Target, a phage-like protein that may be shown only in part: MLVTYPALFYYDDTDGTEATYFVHFPDFEYSATQGEGISEALAMGSEWLGITVADLIESDGELPQPSDINSLSLIDNDPFKDDEDFVSTYDLDKSFISMVSVDVSEYLGSQEPIKKTLTIPKWADKLGREMGLNFSQTLTDAIADKKVQA

Starting binder, a 79-residue minibinder: KKYKIMIRRLKKMIQKKFDSIKEKKEEGEDDDDDKKTSKRILKFLLMQLDYLLEKVKDKELKAEIKELKKEVEKFIKKQ

Folding the sequences together gives this model.
Amino acid sequence: MLVTYPALFYYDDTDGTEATYFVHFPDFEYSATQGEGISEALAMGSEWLGITVADLIESDGELPQPSDINSLSLIDNDPFKDDEDFVSTYDLDKSFISMVSVDVSEYLGSQEPIKKTLTIPKWADKLGREMGLNFSQTLTDAIADKKVQA
Amino acid sequence: KKYKIMIRRLKKMIQKKFDSIKEKKEEGEDDDDDKKTSKRILKFLLMQLDYLLEKVKDKELKAEIKELKKEVEKFIKKQ
């Protein structure tokens, strides 16, 4: 079950140590993570997103609608822009905005299967068997997709 | 859960930033921009700590996160 949200990646190397990308998802409250270099920052962003979305699903919380990435800017969507002490200290030339995707099924807490007894029309049973479908997995994926699209 | 790893990473990052800020002050580079940079980075770290406080249920881990938060807030106040 793939989910995708835009994230802001703020490059900051002002302390003379390894350069850090600070990652913020404008669609989520308290959204911050970081990585050293682009590859780690993307990986940490995906992990944060997967953990957060899985927690929302398991707690019956609502998933926010993803922002339109074309409507975002590093300046206007800075989580600290309205802070009294706000100073833009990141390097705009190296900062960027990107979509981040994650397979949320890897972060869902319970993997223990339960049995469900269901009735489906004969045509659906026949078609699924002819296609070689795993009915349990197909149902699971459909349920997850419904939650993501809500 | 995976929050223990996130806490460990945060603790390491926080200590790294404290050490770096102290070294710059001792070298006599008292630049206002460096001071403000340190504040922004520390605010990002606070945001991550607040996220963990909301999500973590383990009493011992919560206490550890609260202590880290106090250390960061104290450091911001000194700056």

Every structure and outcome here is a computed prediction; nothing has been measured in a laboratory.

The binder lays two helices on the target. Helix 1 runs past target acids such as D15, E36 and E47. Helix 2 covers a greasy patch built from the target's F22, Y30, A32, P79 and F80, with the acids D78, D83 and D85 around it. Near the ends of both helices lie the target's W48, I51 and D55. How might each replacement change this picture?

### Trial 1: K55I

Binder K55, on helix 2, forms a salt bridge with target D55. Isoleucine is greasy and uncharged. Would K55I tighten or loosen the grip on the target?

Neither, likely: the two designs are predicted to be about equal, and the starting binder remains the current lead. I55 only grazes the target's I51 and D55. The lost charge pair probably contributed little overall, or was offset by small shifts along helix 1.

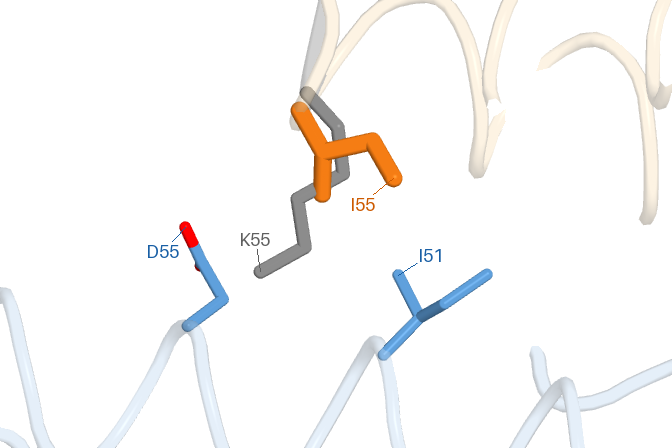
Close-up of K55I, with the old side chain gray, the new one orange, and target residues I51 and D55 blue. Only one of the repeated predictions is pictured each time, with dashes for its possible hydrogen bonds; the text goes by what most predictions agree on, which may be fewer bonds.

### Trial 2: K36R

Binder K36 opens helix 2 and rests against target V87. Arginine keeps the positive charge but is larger. What happens to binding of the target when the binder carries K36R?

Binding probably deteriorates, and the lead is unchanged. The model settles on no reliable placement for this variant, so there are no new contacts to read. Since the charge is kept, charge alone can't explain the loss.

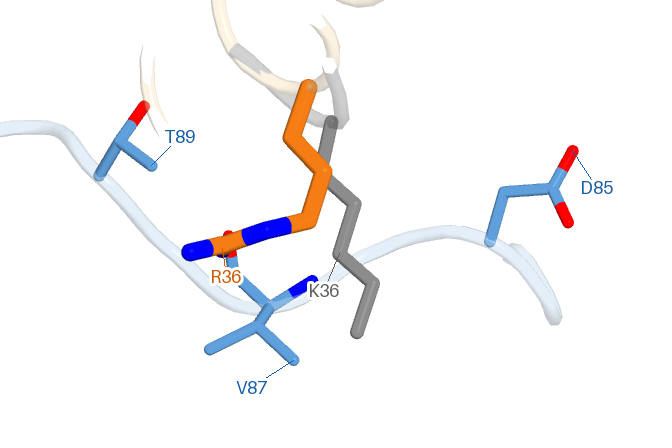
Close-up of K36R, with target residues D85, V87 and T89.

### Trial 3: R40L/M47A

Both positions are on helix 2. Binder R40 pairs with target D78 and lies against Y90; binder M47 fills in against the target's Y30, A32, P79 and F80. How does the R40L/M47A variant bind the target compared with the current lead?

It is predicted to bind far more weakly, so neither replacement is kept. Again no trustworthy pose emerges. One replacement removes a charge and the other shrinks a greasy side chain; either could be to blame, and this trial can't separate them.

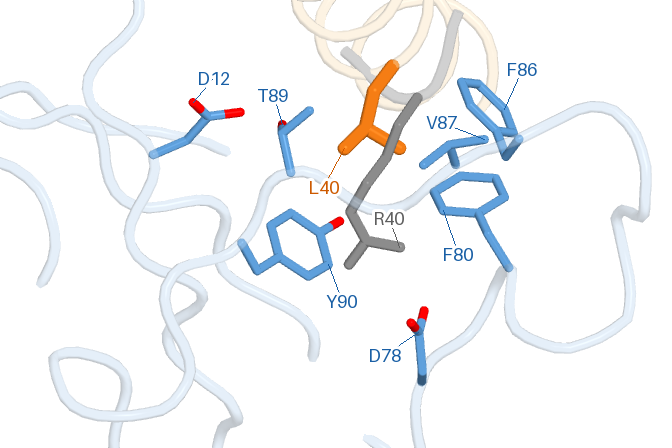
Close-up of R40L, with target residues D12, D78, F80, F86, V87, T89 and Y90.

### Trial 4: Y51F

Binder Y51, on helix 2, stacks against target W48 and hydrogen-bonds to T52. Phenylalanine keeps the ring but drops the hydroxyl. Would Y51F tighten or loosen the grip on the target?

Tighten it, by prediction, and Y51F joins the current lead. F51 still lies against W48, without the bond to T52. The hydroxyl may cost more to bury beside greasy neighbors than its hydrogen bond repays.

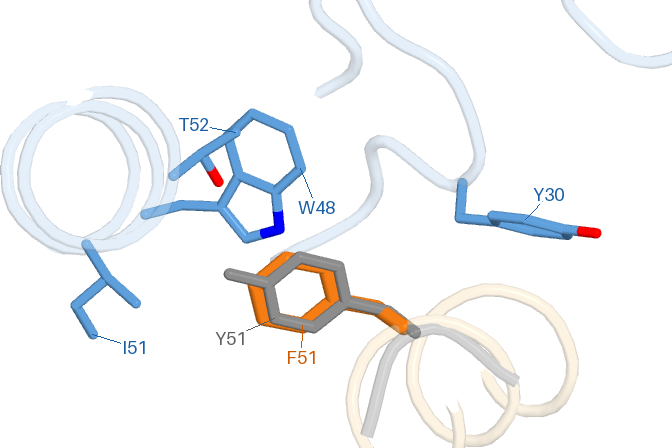
Close-up of Y51F, with target residues Y30, W48, I51 and T52.

### Trial 5: M13R/K36R/K43A

On helix 1, binder M13 lightly touches the target's T20, Q34 and E36. On helix 2, K36 grazes T89, while K43 lies on F80 and pairs with D83. What happens to binding of the target when the binder carries all three replacements?

Binding probably stays level, and the lead stands. R13 gains a salt bridge with target E40, and the side chain of R36 hydrogen-bonds to the target backbone at E84, D85 and V87. A43 touches F80 and F86 but can't pair with D83. New polar contacts may be balancing that lost charge.

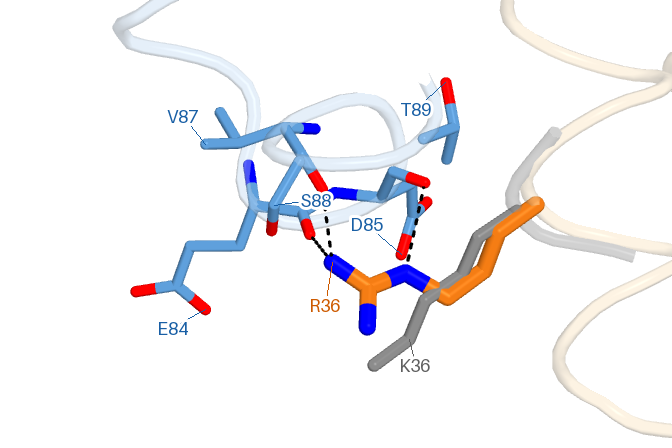
Close-up of K36R, with target residues E84, D85, V87, S88 and T89.

### Trial 6: M47I

Binder M47, on helix 2, sits against the target's Y30, S31, A32 and F80. Isoleucine is also greasy, but branched and less flexible. How does the M47I variant bind compared with the current lead?

It is expected to bind far more weakly, and M47 stays. The model finds no dependable pose, so the contacts can't say why. Greasiness is retained, so it isn't the whole story.

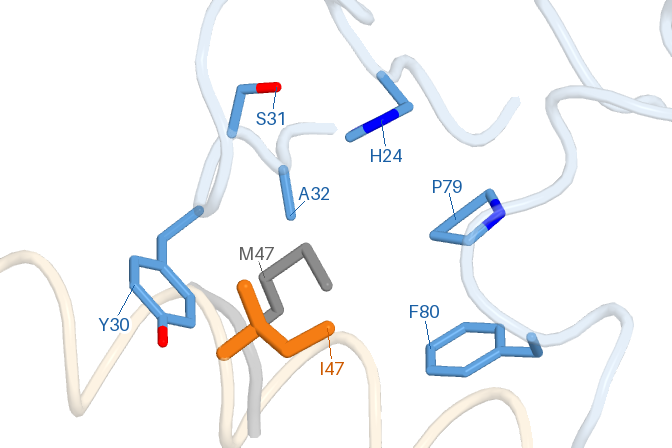
Close-up of M47I, with target residues H24, Y30, S31, A32, P79 and F80.

### Trial 7: K43W

Binder K43, on helix 2, covers target F80 and pairs with D83. Tryptophan is much bulkier and carries no charge. Would K43W tighten or loosen the grip on the target?

Loosen it, by a large predicted margin; K43 is retained. No confident placement results. Alanine gave up the same charge in trial 5 and, in company, stayed level, so tryptophan's bulk is the likelier problem.

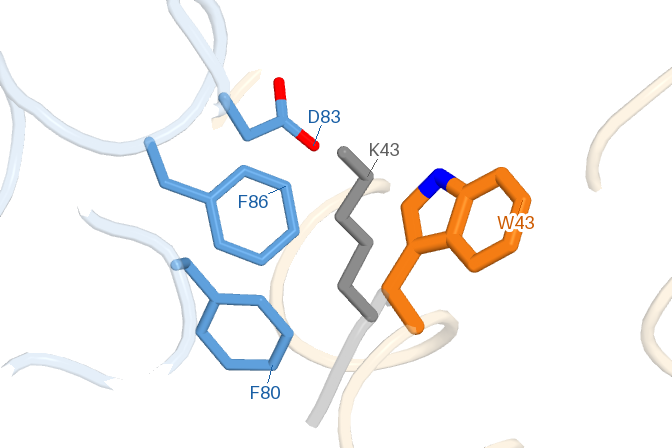
Close-up of K43W, with target residues F80, D83 and F86.

### Trial 8: S20T/K36I

Binder S20, on helix 1, lightly touches the target's T14 and D15; K36, on helix 2, grazes T89. What happens to binding of the target when the binder carries S20T/K36I?

Binding probably deteriorates, and the lead is unchanged. Yet T20 rests on T14 and hydrogen-bonds to D15, while I36 lies more firmly on T89. The contacts look richer, so they don't explain the result.

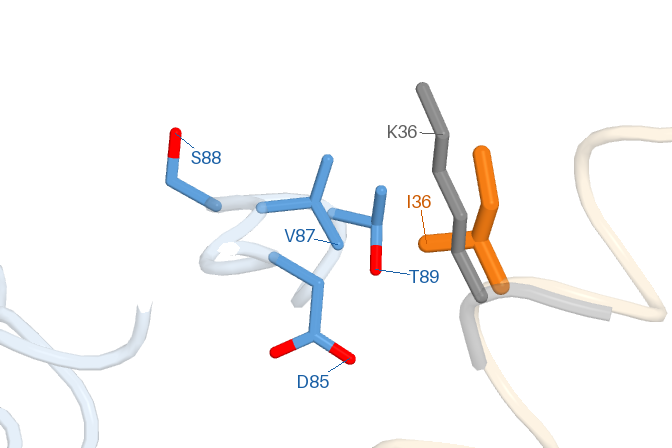
Close-up of K36I, with target residues D85, V87, S88 and T89.

### Trial 9: M6F/M13R

Both positions are on helix 1. Binder M6 only brushes the target's E47 and I51, and M13 does little more at T20, Q34 and E36. How does the M6F/M13R variant bind compared with the current lead?

It is predicted to bind far more tightly, and both replacements join the lead. F6 now nestles among the target's M44, E47, W48 and I51, while R13 pairs with E40. An aromatic ring suits the greasy part of that pocket, and a positive charge suits the acid. The pair was tested together, so the credit is shared.

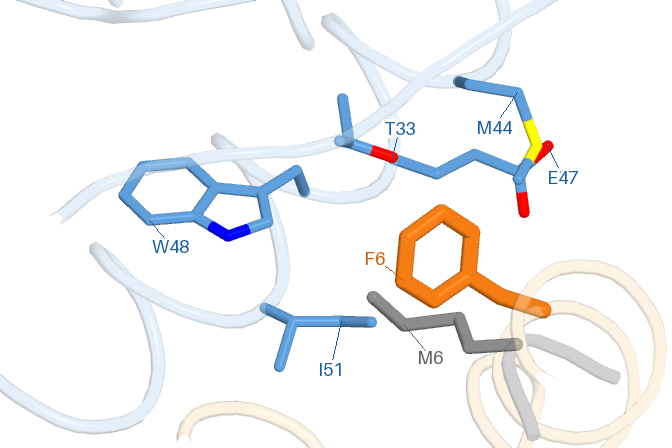
Close-up of M6F, with the old binder laid onto the new pose and target residues T33, M44, E47, W48 and I51.

### Trial 10: R40L

Binder R40, on helix 2, pairs with target D78 and lies against F80 and Y90. Leucine trades charge for grease. Would R40L, this time alone, tighten or loosen the grip on the target?

Loosen it, by a large predicted margin, so R40 stays. L40 does find greasy company in the target's F22, F80, F86 and Y90, but it can't pair with D78. The binder also shifts, and F6 loses its contact with target M44. That shift may matter as much as the missing charge.

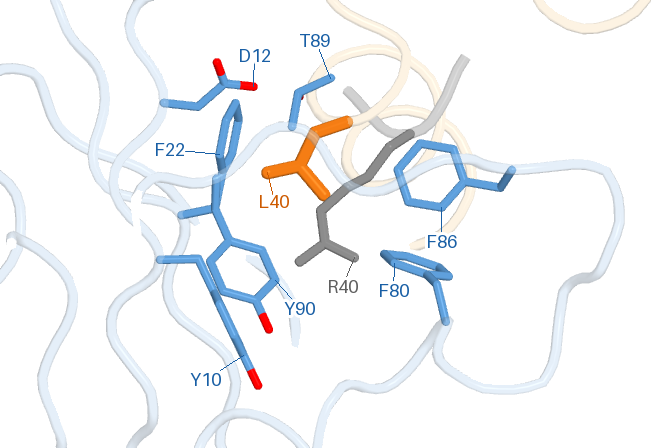
Close-up of R40L, with target residues Y10, D12, F22, F80, F86, T89 and Y90.

### Trial 11: D34Y/Q48F

Both positions are on helix 2. Binder D34 barely meets target T14; Q48 lies over the target's A32, T33 and Q34 and hydrogen-bonds to Q34. What happens to binding of the target when the binder carries D34Y/Q48F?

Binding probably deteriorates sharply, and neither replacement is kept. Y34 gains nothing notable. F48 still covers A32 and T33, but phenylalanine's side chain can't replace the hydrogen bond to Q34, a plausible part of the loss.

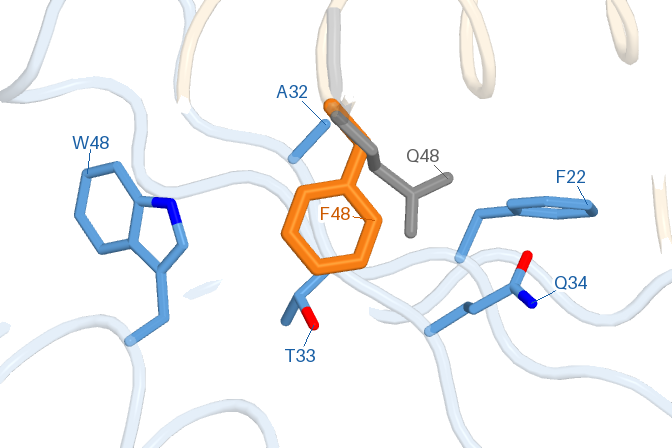
Close-up of Q48F, with target residues F22, A32, T33, Q34 and W48.

### Trial 12: K25Y/T37K/F44W

Binder K25, in the loop, has no steady target contact. On helix 2, T37 touches T14, and F44 sits among the target's F22, A32, P79 and F80. How does this triple variant bind compared with the current lead?

It is predicted to bind more tightly, and all three replacements join the lead. W44 keeps F44's contacts and adds Y10, V23 and H24; K37 adds T89; Y25 still touches nothing steadily. Tryptophan's larger aromatic surface may help, though the trial doesn't isolate it.

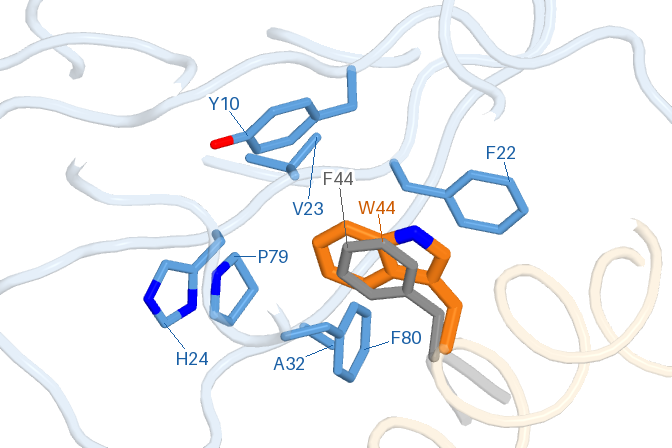
Close-up of F44W, with target residues Y10, F22, V23, H24, A32, P79 and F80.

### Trial 13: Y25Q/Q48S/F51Y

Binder Y25, in the loop, has no steady contact. On helix 2, Q48 covers A32, T33 and Q34 with hydrogen bonds to Q34, and F51 lies on W48 and I51. Would these three replacements tighten or loosen the grip on the target?

Loosen it, by prediction; the lead stands. Y51 recovers the bond to target T52, but S48 keeps only a hydrogen bond to the backbone of A32. Serine is probably too small to replace glutamine's contacts, though the three changes can't be separated.

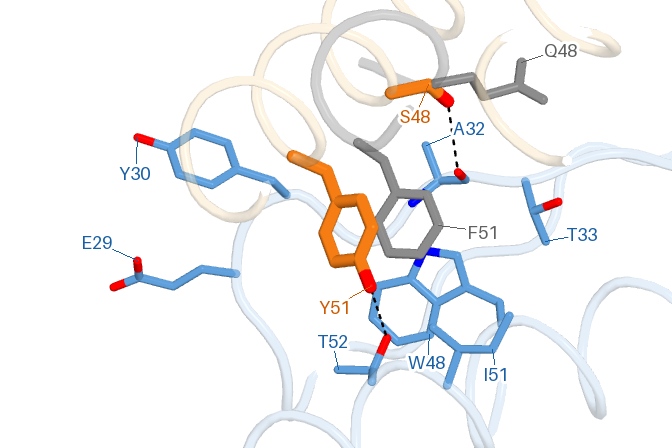
Close-up of F51Y and Q48S, with target residues E29, Y30, A32, T33, W48, I51 and T52.

### Trial 14: I21R/K39F/F51Y

Binder I21, on helix 1, grazes target D15. On helix 2, K39 pairs with D85, and F51 lies on W48 and I51. What happens to binding of the target when the binder carries I21R/K39F/F51Y?

Binding probably stays level, and the lead is unchanged. R21 pairs with D15, but K17 loses its own bridge there; F39 touches nothing steadily; Y51 bonds to T52. Charge pairing at D15 seems to have moved rather than grown.

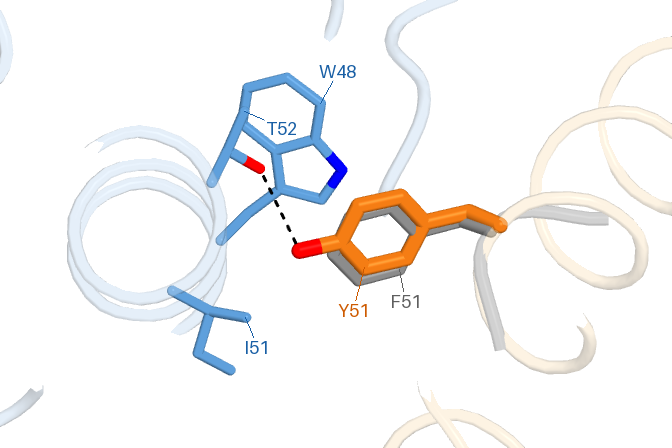
Close-up of F51Y, with target residues W48, I51 and T52.

### Trial 15: M47I/K55H

On helix 2, binder M47 lies against the target's Y30, A32 and F80, while K55 touches I51 and pairs with D55. How does the M47I/K55H variant bind compared with the current lead?

It is expected to bind about equally well, so the lead remains. I47 keeps M47's contacts and adds S31; H55 stays on I51 and swaps the salt bridge for a hydrogen bond to D55. Both positions keep broadly similar chemistry, which may be why little changes.

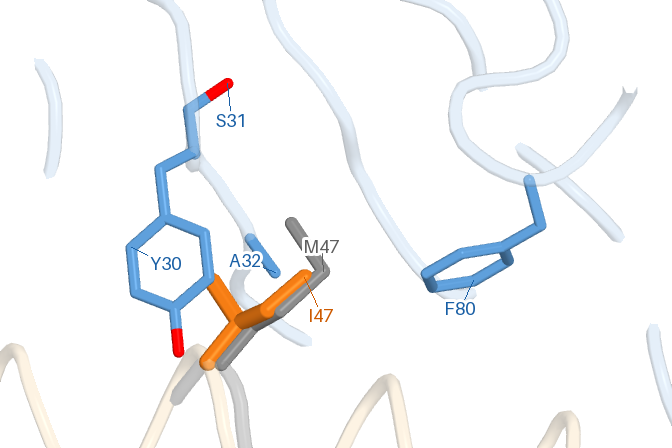
Close-up of M47I, with target residues Y30, S31, A32 and F80.

### Trial 16: F6P/I21A/M47K

On helix 1, binder F6 fills the space among M44, E47, W48 and I51, and I21 grazes D15. On helix 2, M47 rests on Y30, A32 and F80. Would F6P/I21A/M47K tighten or loosen the grip on the target?

Loosen it, by a large predicted margin; none is kept. P6 loses M44 and W48, A21 touches nothing steadily, and K47 loses Y30. Losing an aromatic ring and putting a charge in a greasy patch are both plausible causes, but they arrive together.

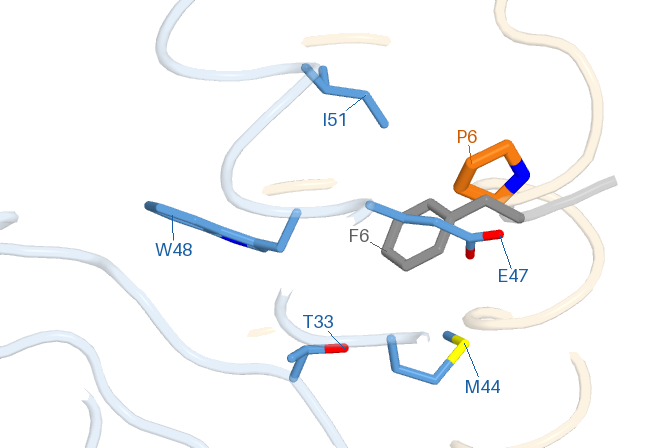
Close-up of F6P, with target residues T33, M44, E47, W48 and I51.

### Trial 17: R40I/Q48E

Both positions are on helix 2. Binder R40 pairs with D78 and touches F80 and Y90; Q48 lies over A32, T33 and Q34 with hydrogen bonds to Q34. What happens to binding of the target when the binder carries R40I/Q48E?

Binding probably stays level, and the lead stands. E48 preserves Q48's contacts and hydrogen bonds. I40 loses D78 but rests on F80, D83, D85 and F86. Why isoleucine is tolerated here when leucine fared so badly isn't clear from the contacts.

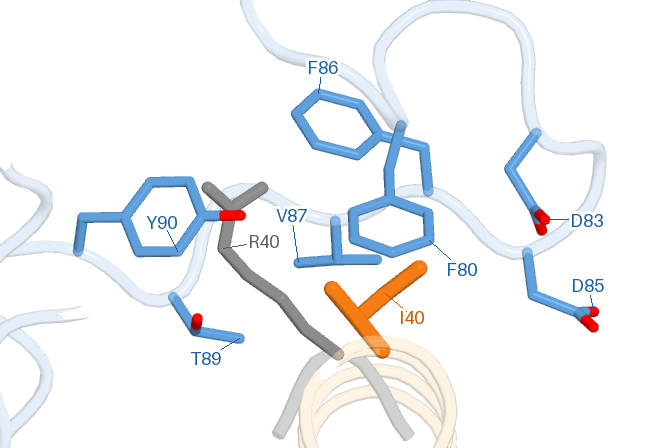
Close-up of R40I, with target residues F80, D83, D85, F86, V87, T89 and Y90.

### Trial 18: I14T/M47I/K57P

Binder I14, on helix 1, grazes Q34; M47, on helix 2, lies on Y30, A32 and F80; K57, in a loop, has no steady contact. How does this triple variant bind compared with the current lead?

It is predicted to bind just as well, and no replacement is carried forward. T14 still only grazes Q34, P57 touches nothing steadily, and I47 again keeps M47's contacts while adding S31. Two of the three positions meet the target so little that a small effect is unsurprising.

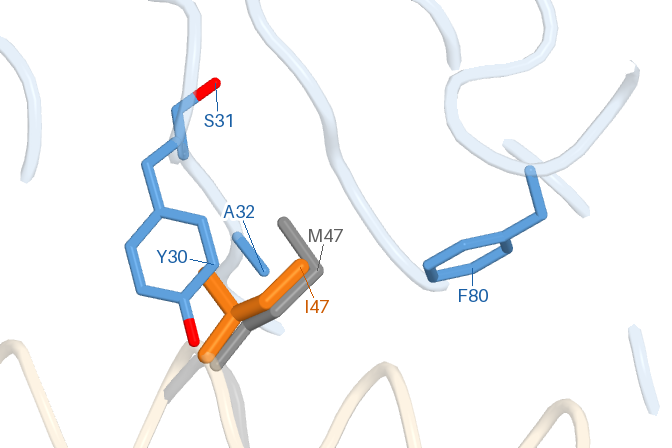
Close-up of M47I, with target residues Y30, S31, A32 and F80.

### The final design

The best design is the lead from trial 12, which carries M6F, M13R, K25Y, T37K, F44W and Y51F. It is predicted to bind far better than the starting binder.

Final binder: KKYKIFIRRLKKRIQKKFDSIKEKYEEGEDDDDDKKKSKRILKWLLMQLDFLLEKVKDKELKAEIKELKKEVEKFIKKQ

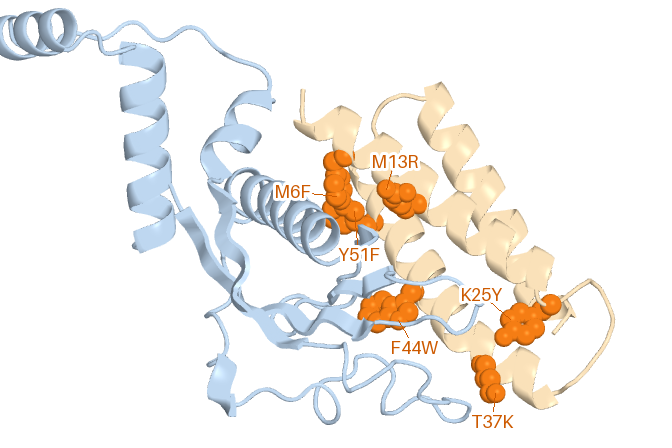
The whole final complex, with the target pale blue, the binder pale orange, and the side chains that differ from the start as orange spheres.

### What this target wants from a binder

The predictions favor large aromatic side chains at two greasy sites: F6 against M44, W48 and I51, and W44 against F22, P79, F80 and their neighbors. Both arrived in company, so their separate worth is unproven. At position 51 an aromatic ring is enough: phenylalanine beat tyrosine alone, though tyrosine's return in company was once level and once worse.

Around these sites, positive charge suits the target's many acids. R13 faces E36 and E40, K17 faces D15, and K43 faces D83 and D85. Not every bridge is essential, since K55 and K39 could be replaced without a predicted loss, K39 only in company. K36 is best left alone: its replacements never helped.

Position 48 favors a side chain long and polar enough to hydrogen-bond to Q34; glutamine and glutamate fit, while phenylalanine and serine came with losses. Position 47 favors a greasy side chain. Methionine is the safer choice, because isoleucine failed in an early lead but held level in the later one.

What to avoid: tryptophan at 43, leucine at 40, and, more tentatively, proline at 6 or a charge at 47. The broader lesson is that more contacts don't guarantee a better prediction, and a replacement's effect can depend on the design around it.